Scientist: The target is a putative bacterial pterin-4-alpha-carbinolamine dehydratase, and the binder is a nanobody.

Target sequence: MSKLSESEVAELLTALTDWELDPESGAIVRHLEFPTFADAIQFVNRVAQDADDHDHHPDIDIRYRRLKVALISHDVGGLTKRDSRMARLIDEQVRRSGM

Starting nanobody: QVQLVESGGGLVQAGGSLRLSCAASGYTFSIASNGWYRQAPGKERELVAGINLKRDTSYYADSVKGRFTISRDNAKNTVYLQMNSLKPEDTAVYYCAAWLVDNQDEPYWGQGTQVTVSS

A model of the two together, with the target as the first chain:
Amino acid sequence: MSKLSESEVAELLTALTDWELDPESGAIVRHLEFPTFADAIQFVNRVAQDADDHDHHPDIDIRYRRLKVALISHDVGGLTKRDSRMARLIDEQVRRSGM
Amino acid sequence: QVQLVESGGGLVQAGGSLRLSCAASGYTFSIASNGWYRQAPGKERELVAGINLKRDTSYYADSVKGRFTISRDNAKNTVYLQMNSLKPEDTAVYYCAAWLVDNQDEPYWGQGTQVTVSS
């Protein structure tokens, strides 16, 4: 899986409207907030299943009912199509959560 | 049906300016991201400018930074590319693109408009 070019990263960020580039890490990041802690954990569990199914796992920071979800392909030191695929799956889980 | 219609291209002298417009229809404009691509003869199509609706952020290729500005007018369902200080190297067909919610990786494309910059 090859590292995305600068142009491909720009396309990805333009298309994935809820994700932003973290210039320090090179990851794409989405911030989420849920009505309750239990809702946040339930969402994390659904994402975990998708991540295992596709063998690509986000970094997830959980602060009560707030999440920071980050995607990067550490093996190539940048973003790949695995990251964009996983971001779309996470976006679908957000839609399924009624948000 | 989704339609993107570009206009504003033409022949212009080096150092001049053009404003490209892209009229959008057939989808909810306010929830889509947009971009402008260009393709010169014998070259690969490249993203020139993109605008992320939700973040209100813009991307520019290094070759056009400081000279081109992408913008949107939600009331007119129109995307613009203001091109200043044009160079012969900017000669290309320019395409409007739109990414919709639930769209796959491929955007919707316009038909393209020719920009020719003479020296």

Which site are we looking at?

Colleague: A mostly helical surface, running from the target's Glu6 to Ala15, through a loop at Thr17 and Asp18 to Glu20 on a strand, with Arg88 and Asp91 on another helix. Numbering is sequential along each chain, with no antibody scheme. Every structure and binding outcome here is computed, not measured.

Scientist: Where does the candidate with arginine 55 to glycine, in the nanobody's CDR2, stand relative to the starting design?

Colleague: Behind it in predicted binding. Neither has a reliable placement on the target, so contacts can't say why.

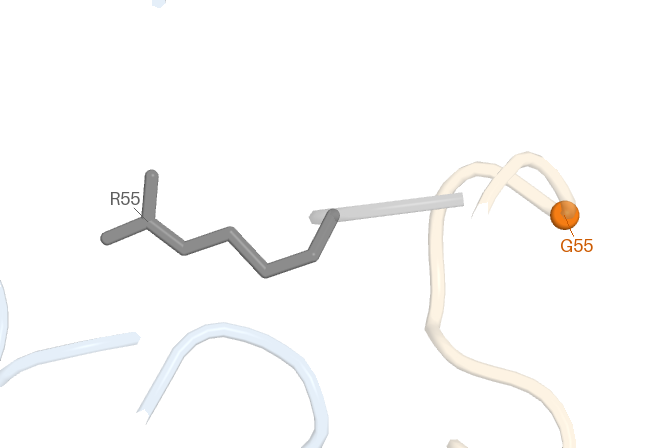
Arginine 55 to glycine, with the old binder laid onto the new pose, the old side chain gray, the new orange, and no target residue near enough to appear in blue. The close-ups each come from a single predicted structure, whose polar contacts are dashed; a bond that most other predictions lack is treated as absent in the text.

Scientist: Would asparagine 34 to serine in CDR1, with tyrosine 59 to tryptophan in CDR2, hurt binding?

Colleague: No, likely no real effect in the prediction. One side chain shrinks and the other grows, but the pose stays uncertain. We keep the starting design.

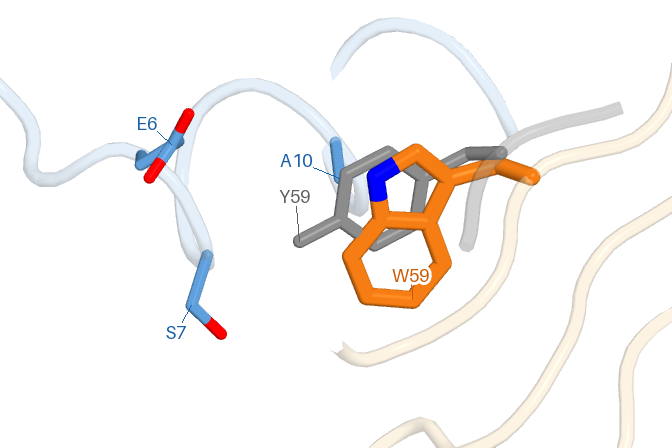
Tyrosine 59 to tryptophan, with the target's Glu6, Ser7 and Ala10.

Scientist: Would I regret ordering asparagine 52 to serine with tyrosine 59 to phenylalanine, both in CDR2?

Colleague: Probably; predicted binding gets worse. The pair shortens a polar side chain and removes a hydroxyl, but there is no dependable pose to interpret, and I can't separate the two.

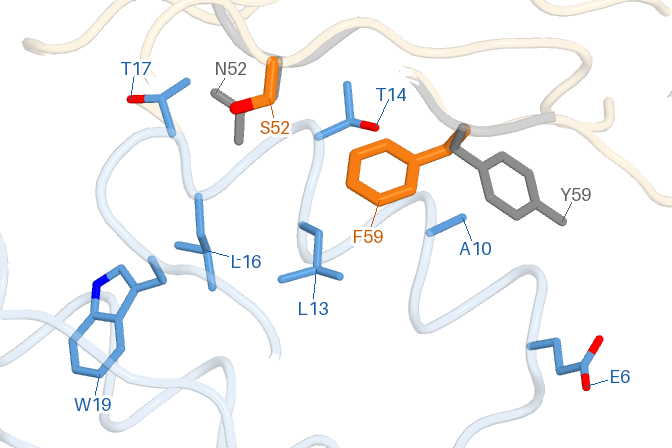
Asparagine 52 to serine and tyrosine 59 to phenylalanine, with target residues including Ala10, Leu13, Thr14 and Thr17.

Scientist: How would you classify the effect on binding of asparagine 34 to leucine with arginine 55 to glycine?

Colleague: Decreased, by prediction, again without a settled pose. Gly55 already does worse alone, so this says little about Leu34.

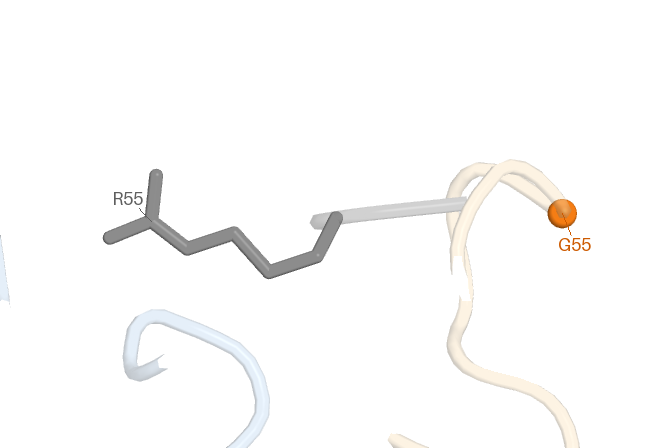
Arginine 55 to glycine, with the old binder laid onto the new pose and no target residue close enough to draw.

Scientist: I need something at least as good as the start. Does serine 33 to alanine, in CDR1, clear that bar?

Colleague: Yes, and it is predicted to surpass it. The nanobody now has a confident pose, with its Ala33 against the target's Thr14. My inference is that a methyl group fits there more comfortably than a hydroxyl, which costs something to bury without a partner. This becomes the best design so far.

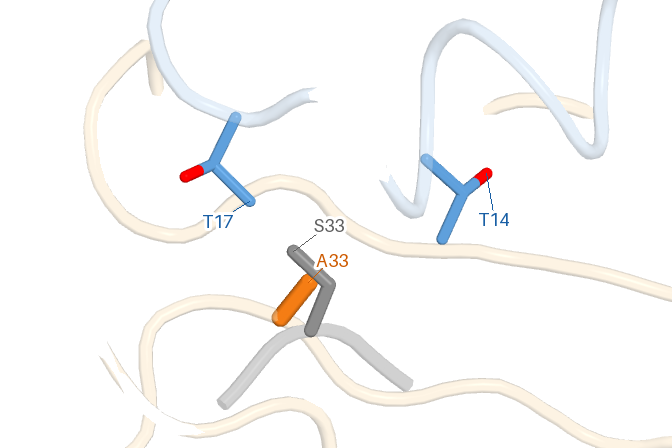
Serine 33 to alanine, with the target's Thr14 and Thr17.

Scientist: Building on that, should I prioritize arginine 55 to isoleucine?

Colleague: No, predicted binding falls sharply. The binder's Arg55 hydrogen-bonds to the backbone of the target's Thr17 and rests against its Glu20. Isoleucine's side chain can't make that bond, and the pose becomes uncertain. The bond may matter in this particular design, though that doesn't make it indispensable.

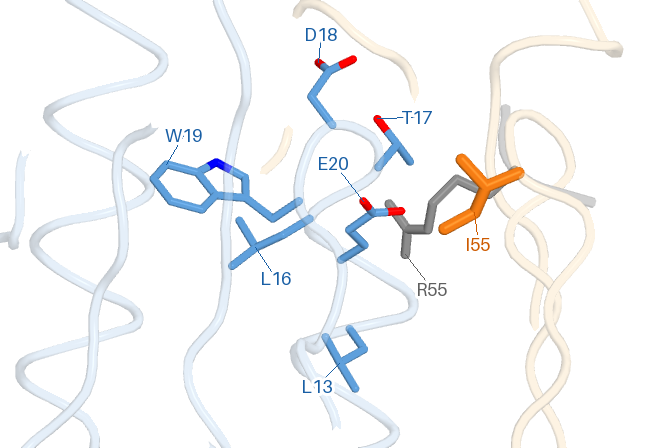
Arginine 55 to isoleucine, with target residues including Thr17, Asp18 and Glu20.

Scientist: Where does alanine 32 to valine in CDR1, with glutamine 104 to threonine in CDR3, stand against the best design so far?

Colleague: About level in predicted binding. The binder's Val32 sits on the target's Thr17, as alanine does. At binder position 104, glutamine only grazes the target's Arg88, while threonine lies against its Ala15. One contact is kept and one traded, and neither mutation is carried forward.

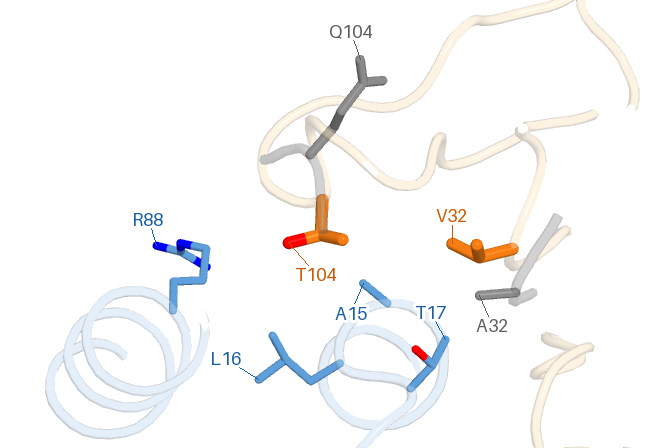
Alanine 32 to valine and glutamine 104 to threonine, with the target's Ala15, Leu16, Thr17 and Arg88.

Scientist: Would glycine 50 to tyrosine, in CDR2, hurt binding?

Colleague: Yes, it's predicted to hurt badly. The binder's Gly50 just brushes the target's Thr14, and with tyrosine there is no reliable pose. There may be little room for a side chain so close to the helix.

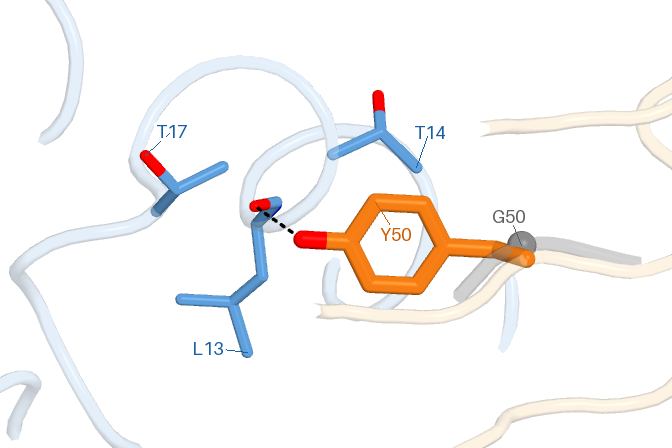
Glycine 50 to tyrosine, with the target's Leu13, Thr14 and Thr17.

Scientist: Is alanine 32 to threonine something I'd regret ordering?

Colleague: Not really; predicted binding is about unchanged. The binder's Ala32 rests on the target's Thr17, whereas threonine makes only a glancing contact. The position seems tolerant of small side chains. Alanine stays.

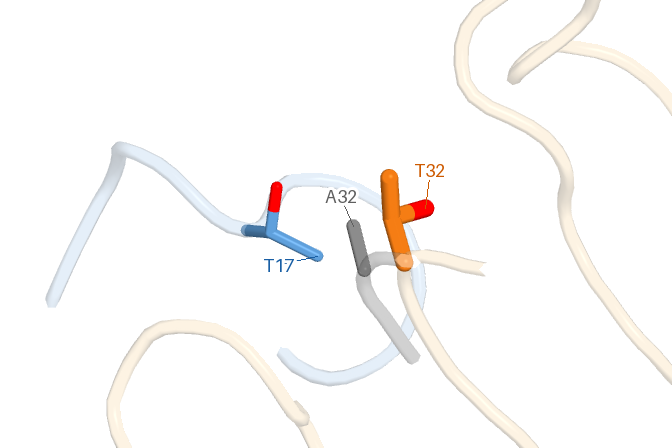
Alanine 32 to threonine, with the target's Thr17.

Scientist: Classify asparagine 103 to tryptophan with aspartate 105 to leucine, both in CDR3.

Colleague: Essentially unchanged in predicted binding. The binder's Asn103 hydrogen-bonds to the target's Asp91, while tryptophan lies across that residue and the target's Arg95. The binder's Asp105 forms a salt bridge with the target's Arg88, while leucine keeps only the packing. Added nonpolar contact may offset the lost polar bonds. Neither mutation is kept.

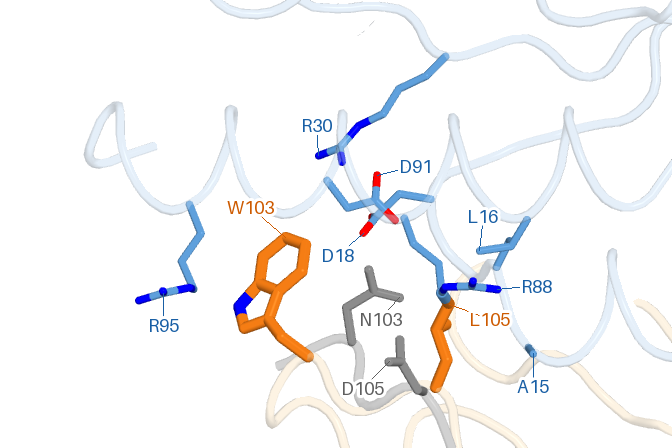
Asparagine 103 to tryptophan and aspartate 105 to leucine, with target residues including Arg88, Asp91 and Arg95.

Scientist: Does asparagine 34 to glutamine at least match the best design so far?

Colleague: No, it is predicted to fall short. The binder's Asn34 has only a light touch on the target's Thr14, yet lengthening it by one carbon leaves the pose uncertain. So faint a contact doesn't explain the loss.

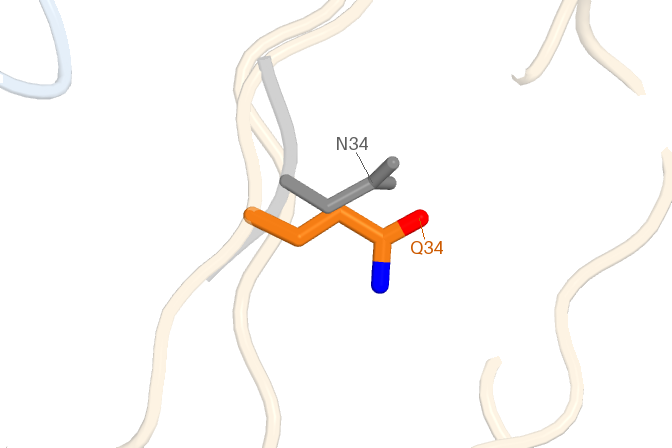
Asparagine 34 to glutamine, with no target residue close enough to draw.

Scientist: Should I prioritize glycine 50 to alanine with asparagine 52 to isoleucine?

Colleague: No, predicted binding drops steeply, and no dependable pose remains. The binder's Asn52 rests on the target's Thr17 and hydrogen-bonds to its backbone, which isoleucine's side chain cannot do. Alanine also adds a methyl where the binder's Gly50 skims the target's Thr14. Either could be responsible.

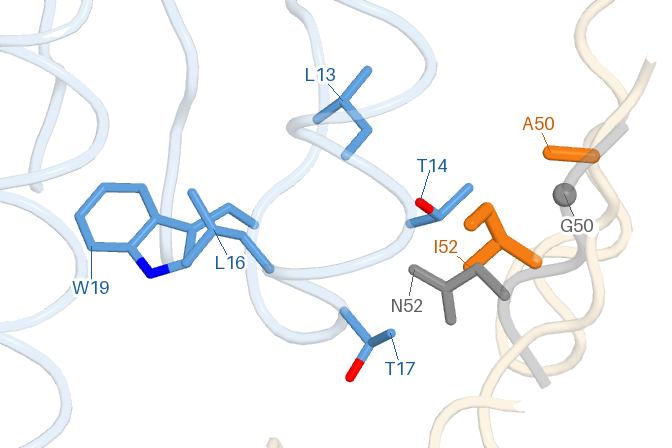
Glycine 50 to alanine and asparagine 52 to isoleucine, with target residues including Leu13, Thr14 and Thr17.

Scientist: Where does phenylalanine 29 to serine in CDR1, with arginine 55 to isoleucine, stand?

Colleague: Far ahead in predicted binding, making it the best design so far. The binder's Ile55 gives up arginine's hydrogen bond to the target's Thr17 but still packs against its Glu20. Elsewhere, the binder's framework Lys65 gains a salt bridge with the target's Glu6. Neither phenylalanine nor serine at binder position 29 touches the target steadily.

Scientist: But Ile55 alone does much worse.

Colleague: Yes, so Ser29 changes how it fares, perhaps by altering how CDR1 sits. The contacts don't show how. With no candidate carrying Ser29 without Ile55, the gain belongs to the pair, and both go forward.

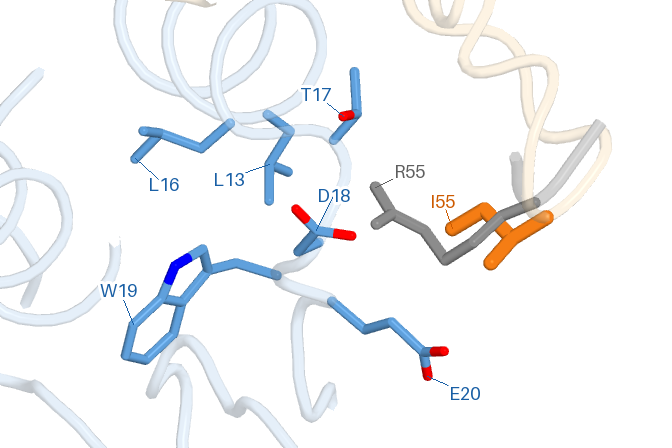
Arginine 55 to isoleucine, with target residues including Thr17, Asp18 and Glu20.

Scientist: Would asparagine 34 to proline with asparagine 52 to phenylalanine hurt binding?

Colleague: Yes, it's predicted to hurt a great deal, and the pose becomes unreliable. Phenylalanine can't supply the hydrogen bond from the binder's Asn52 to the target's Thr17 backbone. Proline, replacing an asparagine that grazes the target's Thr14, may strain the binder's backbone. I can't divide the blame.

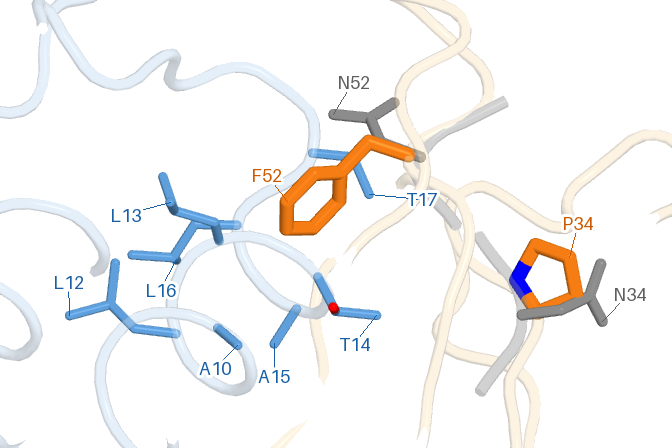
Asparagine 34 to proline and asparagine 52 to phenylalanine, with the variant laid onto the earlier design's pose and target residues including Thr14 and Thr17.

Scientist: Would I regret ordering alanine 32 to valine with threonine 57 to lysine, in CDR2?

Colleague: No, it improves predicted binding and becomes the best design so far. The binder's Val32 keeps alanine's contact with the target's Thr17, and neither residue at binder position 57 makes a lasting contact. Lysine's charge might suit this acidic surface from a distance, but the contacts don't explain the gain. Val32 comes out level in its earlier pairing, and neither mutation appears alone, so both are kept without individual credit.

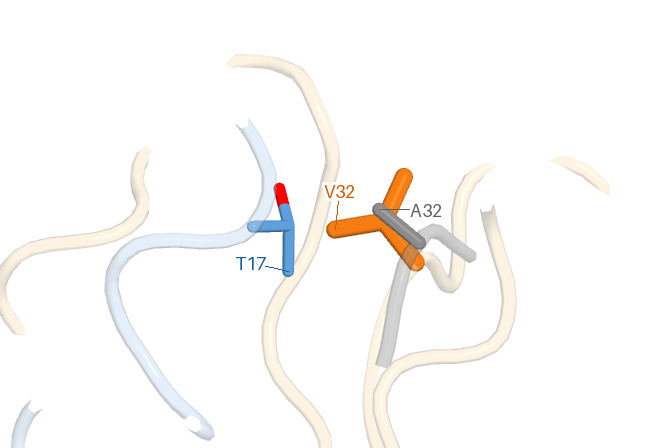
Alanine 32 to valine, with the target's Thr17.

Scientist: How would you classify glycine 50 to serine with tyrosine 59 to phenylalanine?

Colleague: Greatly decreased in predicted binding, with no trustworthy pose. The binder's Tyr59 lies across the target's Ala10, Leu13 and Thr14, and phenylalanine keeps the ring but loses the hydroxyl. Serine adds bulk where the binder's Gly50 brushes that same Thr14. Crowding would fit every replacement of Gly50, but both candidates with Phe59 also do worse, so the cause stays open.

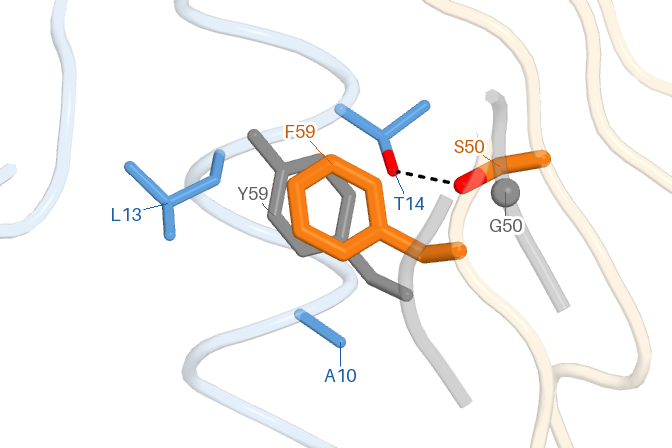
Glycine 50 to serine and tyrosine 59 to phenylalanine, with the target's Ala10, Leu13 and Thr14.

Scientist: Which design is best overall?

Colleague: The one with Ser29, Val32, Ala33, Ile55 and Lys57. It is predicted to bind far better than the start, with a confident interface.

Final nanobody: QVQLVESGGGLVQAGGSLRLSCAASGYTSSIVANGWYRQAPGKERELVAGINLKIDKSYYADSVKGRFTISRDNAKNTVYLQMNSLKPEDTAVYYCAAWLVDNQDEPYWGQGTQVTVSS

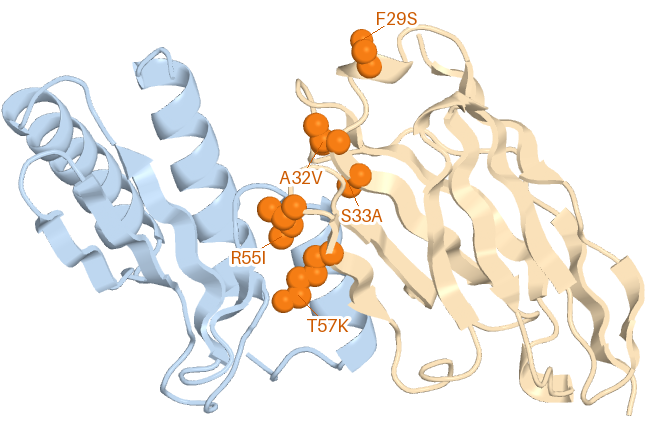
The whole final complex, with the target pale blue, the binder pale orange and the side chains that differ from the start as orange spheres.

Scientist: So what does this target want from a binder?

Colleague: The predictions favor close packing around its Thr14 and Thr17. On the binder, that means a small nonpolar Ala33, a modest side chain such as Val32, and aromatic Tyr59 and Trp99 against the helix. Binder Asn52 and Gln104 supply hydrogen bonds to the target's Thr17. Binder Ile55 covers the target's Glu20, but is favored only alongside Ser29.

The framework contributes too: the binder's Tyr37 hydrogen-bonds to the target's Glu11, and its Leu47 backbone to the target's Ser7. Opposite charges line the edges, with binder Lys54, Lys65 and Asp105 meeting target Asp18, Glu6 and Arg88, respectively, though that last salt bridge can be traded away in the Trp103 and Leu105 pair.

The predictions argue against adding a side chain at binder position 50 or putting glutamine at 34. They also favor keeping the binder's Asn52 and, more tentatively, Tyr59, although both are only ever replaced alongside another mutation.